# Antibody substitutions at the helical face of GpW

A threonine partway along a helix anchors this site on the GpW protein of Desulfoluna spongiiphila. Both chains of the starting antibody Fv meet over it, with an aspartate to one side and a hydrophobic patch of isoleucines to the other.

Target: MAYTQDDLSAVQTAIISLATGKRVVRVMLSSGKTIEYDTAGLKDLKTLRSEIQAELNAAAGKRRFFRTVTSKGL

Starting Fv: VH: DVKLVESGGGLVKLGGSLKLSCAASGFTFSSYAMSWVRQTPEKRLELVATIGSSGIFTYHPDTMKGRFTISRDNAKNTLYLQMSSLKSEDTALYYCARFSLSPDYFEAYWGQGTTLTVSS VL: DVVMTQTPLSLPVSLGDPASISCRSSQSFLDINGNTNLHWYLQKPGQSPKLLIYKVSNRASGVPDKFSGSGSGTDFTLKISRVEAEDQGVYFCSQQFGFIITFGGGTKLEIK

Computed backbone of the complex, before any changes:
Amino acid sequence: MAYTQDDLSAVQTAIISLATGKRVVRVMLSSGKTIEYDTAGLKDLKTLRSEIQAELNAAAGKRRFFRTVTSKGL
Amino acid sequence: DVKLVESGGGLVKLGGSLKLSCAASGFTFSSYAMSWVRQTPEKRLELVATIGSSGIFTYHPDTMKGRFTISRDNAKNTLYLQMSSLKSEDTALYYCARFSLSPDYFEAYWGQGTTLTVSS
Amino acid sequence: DVVMTQTPLSLPVSLGDPASISCRSSQSFLDINGNTNLHWYLQKPGQSPKLLIYKVSNRASGVPDKFSGSGSGTDFTLKISRVEAEDQGVYFCSQQFGFIITFGGGTKLEIK
Repeated sequence: MAYTQDDLSAVQTAIISLATGKRVVRVMLSSGKTIEYDTAGLKDLKTLRSEIQAELNAAAGKRRFFRTVTSKGL
Repeated sequence: DVKLVESGGGLVKLGGSLKLSCAASGFTFSSYAMSWVRQTPEKRLELVATIGSSGIFTYHPDTMKGRFTISRDNAKNTLYLQMSSLKSEDTALYYCARFSLSPDYFEAYWGQGTTLTVSS
Repeated sequence: DVVMTQTPLSLPVSLGDPASISCRSSQSFLDINGNTNLHWYLQKPGQSPKLLIYKVSNRASGVPDKFSGSGSGTDFTLKISRVEAEDQGVYFCSQQFGFIITFGGGTKLEIK
């Protein structure tokens, strides 16, 4: 169920495709889910991008904060 | 060291087909998206296709759709480009590339390229 | 579709002089972190392209500080403070949007 970097890239690809003239895009996530968006769904697609990015950031932040004790607490 | 080595280029007649390969080494191939980029005789660079790390997601620009198919075999660390219905405008140097975008950084690796010449 | 327009297409420069190359995109786009994923490559004669600048203004590893990038929105500039013979080649700007990668038409820099 975890999002991947490919999921982020796929969603970003879909966003710019809609923004530059595609009428409909289909996004297949690494989970196997396929979701179809048209231009009216662009905001929902951007919301999905934000959710994916937040999960990827949280995963990266957990590893960094485990070993990064001092650089930000100076 | 990241190494990308393309092969399979050559001389092909109009309407013909050809499959390009790119052998990857020096990195965990299955962790990275990969691209084919071509350089025309006029030196213009054009994306041909991009494939996600697992091979599930592919992207082809509209000008490439229907004629070119990107694929990968992660067990063999190999990227492919199947080309069909070749036209004279497909004459180019074809690069295998890894474009690795992260929030704070970016890396780009290119092979040496393999030449496709489409003759009448 | 996002179009990248470079100017000039040909840039003859005297040895030791500064050089400036412009890249304009048809659409302004920031990623969710507020970054513009605009990159510059140099392709020297007979070689593959090499990354020079990434994300507008960051020099890639091993790139001399005479190369600098700037810009925002749709307008971006690569500057070379002092051109040397080894700087000859074709310069490309590029933007990345997920799996989509676009390139400018290239600027050929030559010592005149």

All structures and binding outcomes here are computed, not measured. H: and L: mark the antibody's heavy and light chains, and unprefixed residues belong to the target. Numbering is sequential along each chain.

## 1. H:Ser31Asp + H:Ile56Gly

H:Ser31 in CDR-H1 has no stable target contact, while H:Ile56 in CDR-H2 rests against Met28. The model suggests that this pair leaves affinity lower than before. The aspartate finds no partner, the glycine only grazes Met28, and light-chain packing on Gln12 and Ala10 is lost. Removing hydrophobic cover from Met28 is a plausible cause, though neither substitution is tested alone.

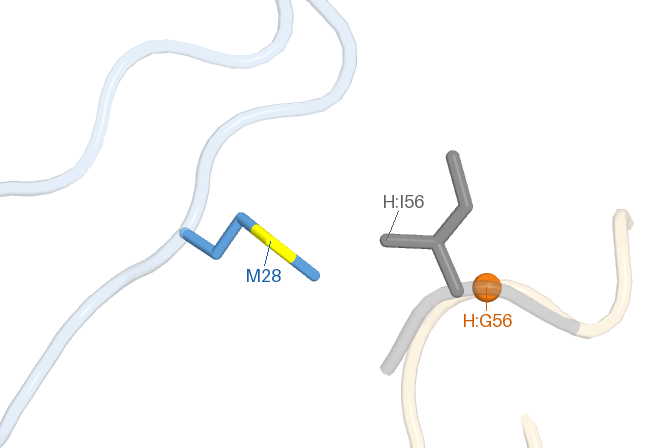
H:Ile56Gly beside Met28, with the old side chain in gray, the new residue in orange and the target in blue. In every panel, a dashed line is a polar contact in that particular model; the description keeps to bonds found in a majority of the models.

## 2. L:Ile32His

In CDR-L1, histidine replaces L:Ile32, which lies against Ser50 and Gln53. The predicted outcome for binding is essentially no change. Histidine keeps the Gln53 packing and adds a hydrogen bond there, perhaps offsetting the loss of Ser50. The starting design remains the running best.

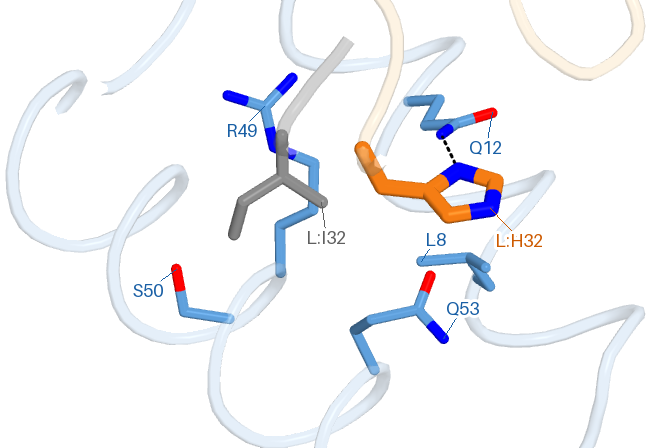
L:Ile32His with Leu8, Gln12, Arg49, Ser50 and Gln53.

## 3. H:Ser54Lys + L:Ile32Val

The backbone of H:Ser54 in CDR-H2 hydrogen-bonds to Asp6, and L:Ile32 touches Ser50 and Gln53. Put simply, the pair is predicted to make the binder stick more tightly, and both substitutions are carried forward. The lysine only brushes Asp6, the valine sits against Arg49 and Gln53, and L:Phe29 leaves Gln12. These contacts do not clearly explain the gain, and neither substitution can take sole credit.

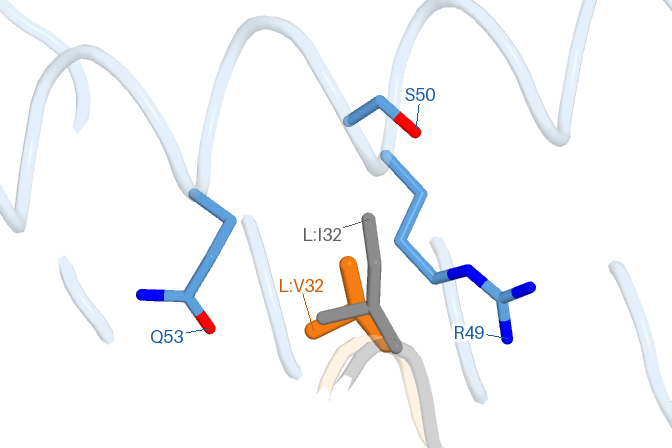
L:Ile32Val with Arg49, Ser50 and Gln53.

## 4. L:Gly98Asn

L:Gly98 in CDR-L3 skims Ser9, Gln12 and Thr13. The computed verdict on asparagine is strongly destabilizing for binding. The mutant cannot be placed reliably on the target. The loop probably passes too close to the helix to admit a side chain, or needs a backbone shape that favors glycine.

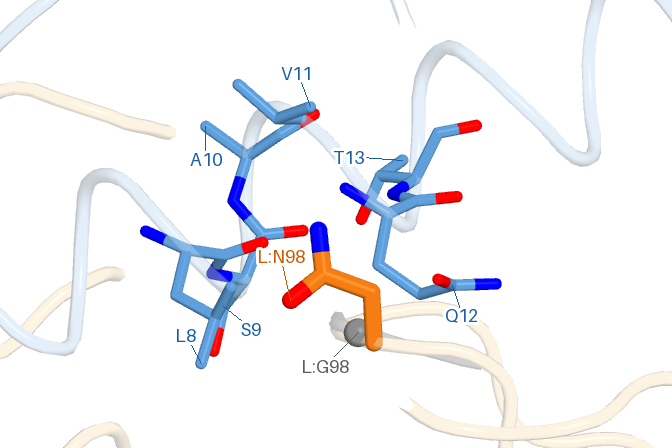
L:Gly98Asn laid onto the running best's pose, beside Leu8 through Thr13.

## 5. L:Phe99Ile

L:Phe99 in CDR-L3 covers Asp6, Ser9 and Ala10, and its backbone hydrogen-bonds to Thr13. With isoleucine under evaluation, the modelled result is a far looser binder than the running best. No dependable bound structure emerges. A branched aliphatic side chain likely cannot replace a broad ring lying along the helix.

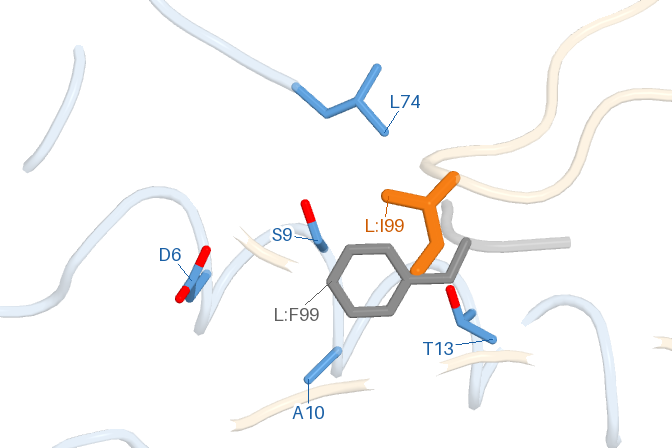
L:Phe99Ile with Asp6, Ser9, Ala10 and Thr13.

## 6. H:Phe57His

H:Phe57 in CDR-H2 leans on Ala10 and Thr13. The model suggests that histidine leaves affinity much higher than before, and this mutant becomes the running best. The new ring lies against Asp6 and hydrogen-bonds to the Met28 backbone. Elsewhere, the L:Leu30 backbone bonds to Arg49, and H:Lys65 no longer sits near the like charge of Lys22. A smaller side chain may fit better between helix and strand, letting the whole Fv settle.

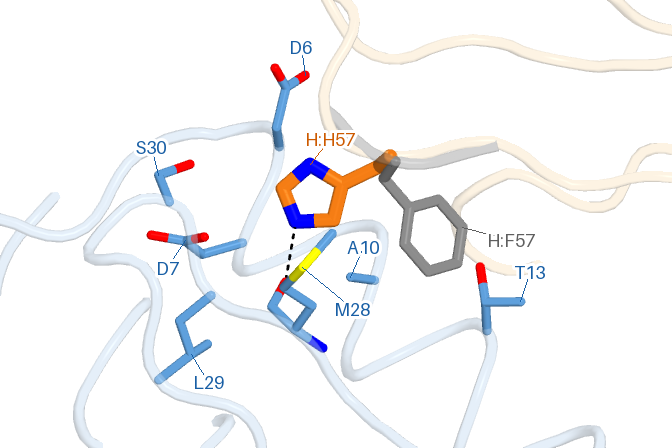
H:Phe57His with Asp6, Ala10, Thr13, Met28 and their neighbors.

## 7. L:Gln27Ser + L:Gly98Leu

This mutant shortens L:Gln27 in CDR-L1, which touches Thr20, and enlarges L:Gly98, which skims Ser9, Gln12 and Thr13. The predicted outcome for binding is a steep decline. There is no trustworthy pose to inspect. Crowding at L:Gly98 would agree with the asparagine result, although the serine may contribute.

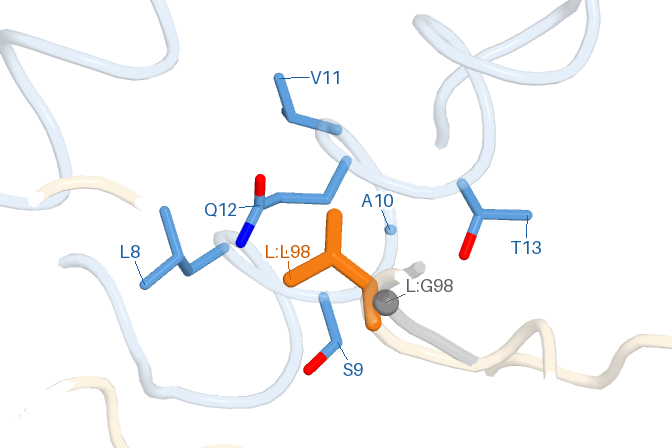
L:Gly98Leu laid onto the running best's pose, beside Leu8 through Thr13.

## 8. H:Tyr59Asp + L:Phe97Arg

H:Tyr59 in CDR-H2 rests on Thr13, while L:Phe97 in CDR-L3 packs against Ile16 and bonds to Thr13 through its backbone. In short, the pair is expected to make the binder stick far less tightly. Its placement on the target becomes uncertain. Exchanging aromatic rings for charges probably suits this largely nonpolar patch poorly, but the two effects cannot be separated.

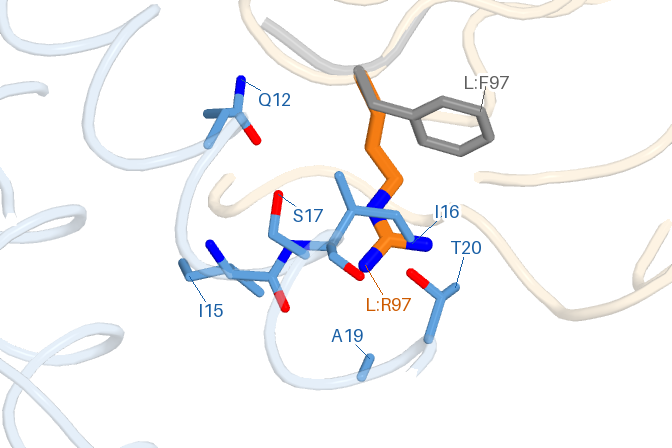
L:Phe97Arg laid onto the running best's pose, near Gln12, Ile15, Ile16 and Thr20.

## 9. H:Asp104Leu

H:Asp104 in CDR-H3 makes no lasting contact with the target. The computed verdict on leucine is neutral for binding, and it is not kept. Although the L:Val32 backbone gains a bond to Gln12, leucine itself finds no steady partner, which likely explains the indifference.

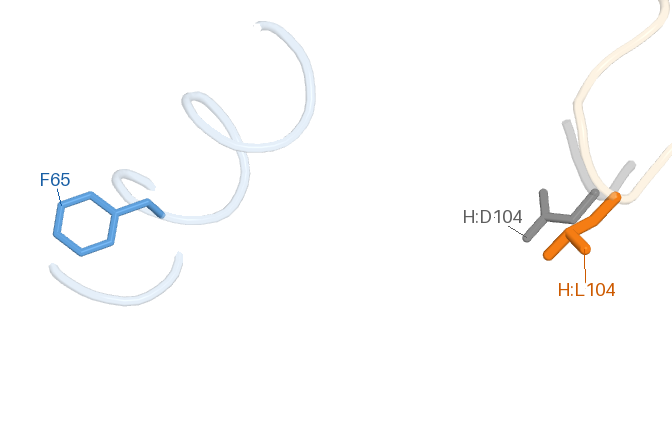
H:Asp104Leu with the target's Phe65.

## 10. L:Phe99Val

Valine is evaluated in place of the L:Phe99 ring that spans Asp6, Ser9 and Ala10. The predicted result is a much looser binder than the running best. Valine touches Ser9 and Thr13 and keeps the backbone bond, but misses Asp6 and Ala10. L:Val32 gains contacts with Leu8 and Gln12, while L:Leu30 releases Arg49. As with isoleucine, the ring's reach seems to be what is missing.

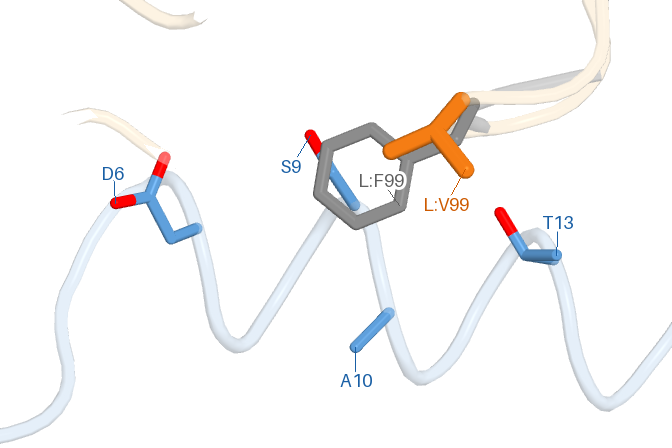
L:Phe99Val with Asp6, Ser9, Ala10 and Thr13.

## 11. L:Asn33Gln

L:Asn33 in CDR-L1 hydrogen-bonds to Gln53. The model suggests that glutamine leaves affinity about where it was. The longer amide bonds to the same partner, apparently adding nothing, and asparagine stays.

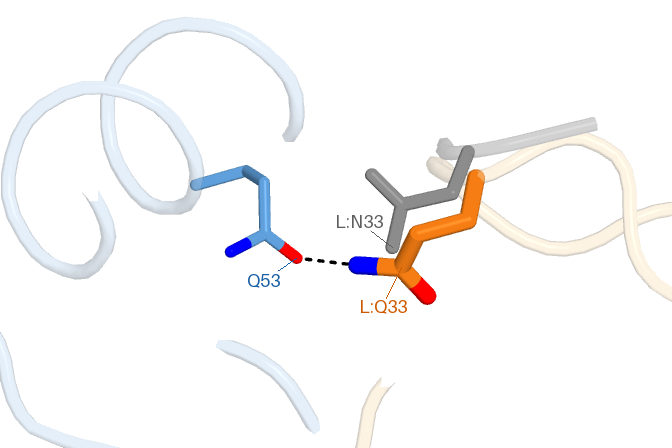
L:Asn33Gln beside Gln53.

## 12. H:His57Ile

Isoleucine replaces H:His57, which touches Asp6 and bonds to the Met28 backbone. The predicted outcome for binding is no real change, and histidine stays. Isoleucine nestles among Asp6, Ala10, Met28 and Leu29, while H:Ile56 reaches Ser30. Wider packing seems able to stand in for the hydrogen bond.

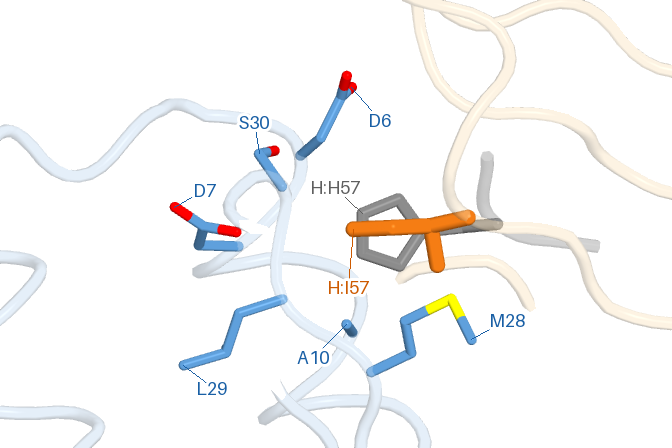
H:His57Ile with Asp6, Asp7, Ala10 and Met28 through Ser30.

## 13. H:His57Lys

Lysine now takes the place of H:His57 between Asp6 and the Met28 backbone. Put simply, it is predicted to make the binder stick less tightly. It runs along Asp6, Asp7 and Ala10 and forms a salt bridge with Asp7, but loses Met28, which histidine and isoleucine both reach. The salt bridge may not repay that loss and the cost of partly burying a charge.

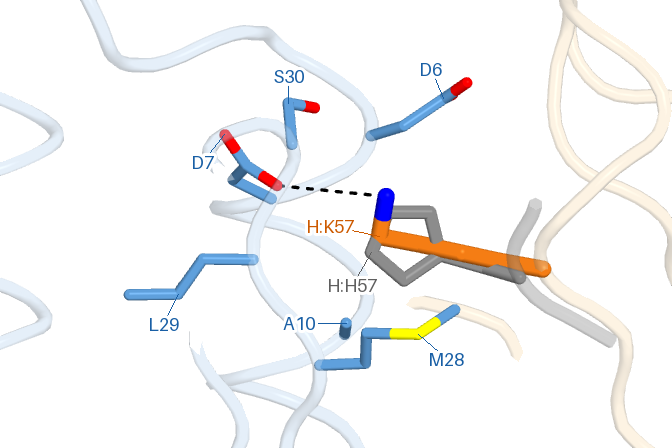
H:His57Lys with Asp6, Asp7, Ala10 and Met28 through Ser30.

## 14. L:Ile100Leu

L:Ile100 in CDR-L3 presses against Thr13. The computed verdict on leucine is stabilizing for binding, and it joins the running best. A backbone hydrogen bond to Thr13 replaces the packing. H:His57 also gains a bond to Asp7 and contact with Ser30, and L:Val32 meets Leu8. Moving the branch point away from the backbone may let the loop seat more closely.

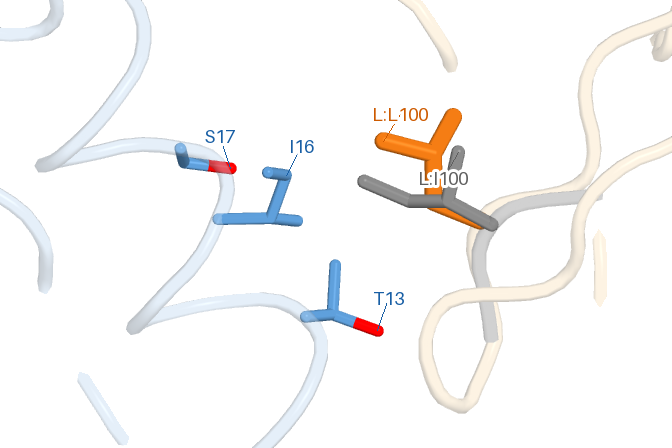
L:Ile100Leu with Thr13, Ile16 and Ser17.

## 15. L:Gly98Ser

Serine is evaluated at L:Gly98, which lightly touches Ser9, Gln12 and Thr13. The modelled result is a far looser binder than the running best. Serine packs against Ser9 and bonds to Gln12, and contacts appear from H:His57 to Ala10 and from L:Phe99 to Thr13. However, H:His57 loses Ser30, L:Phe29 loses Ile15 and L:Leu30 loses Arg49. Even a small side chain here appears to shift the wider interface.

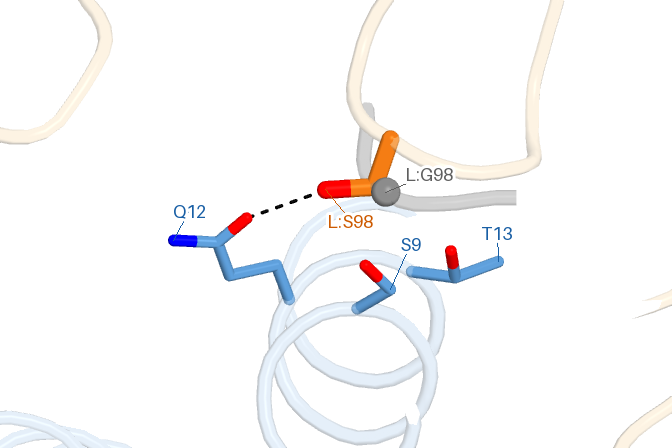
L:Gly98Ser with Ser9, Gln12 and Thr13.

## The final design and what GpW wants

The best design is mutant 14, which carries H:Ser54Lys + H:Phe57His + L:Ile32Val + L:Ile100Leu and is predicted to bind far better than the start.

Final Fv: VH: DVKLVESGGGLVKLGGSLKLSCAASGFTFSSYAMSWVRQTPEKRLELVATIGSKGIHTYHPDTMKGRFTISRDNAKNTLYLQMSSLKSEDTALYYCARFSLSPDYFEAYWGQGTTLTVSS VL: DVVMTQTPLSLPVSLGDPASISCRSSQSFLDVNGNTNLHWYLQKPGQSPKLLIYKVSNRASGVPDKFSGSGSGTDFTLKISRVEAEDQGVYFCSQQFGFLITFGGGTKLEIK

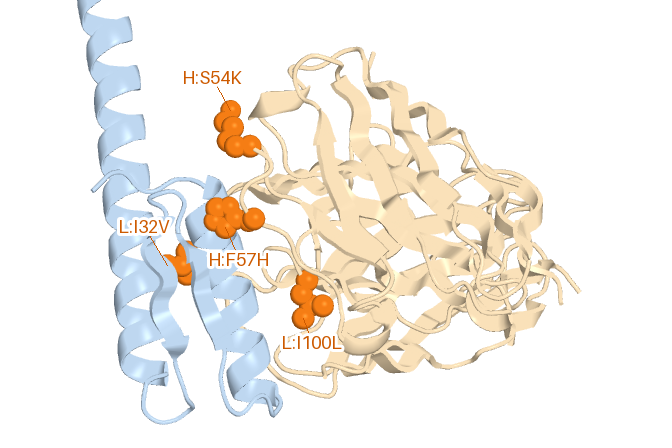
The final complex, with the target pale blue, the binder pale orange and side chains that differ from the start as orange spheres.

The predictions favor a CDR-L3 lying close along the helix, with the backbones of L:Phe97, L:Phe99 and L:Leu100 bonded to Thr13. They prefer glycine at L:98, an aromatic ring at L:99 and leucine over isoleucine at L:100. At H:57 they favor a medium-sized, uncharged side chain that reaches both Asp6 and Met28, either histidine or isoleucine.

Around this core, L:Phe29 and L:Phe97 cover the Ile15 and Ile16 patch, H:Tyr59 rests on Thr13, and H:Asp62 pairs with Lys22. Support for keeping H:Ile56, H:Tyr59 and L:Phe97 comes only from paired substitutions, while L:32, L:33 and H:104 tolerate the changes tried.

The predictions argue against a side chain at L:98, a branched aliphatic residue at L:99, lysine at H:57, and charges in place of the rings over Thr13 and Ile16. On this target, they reward overall fit more consistently than an added hydrogen bond or salt bridge.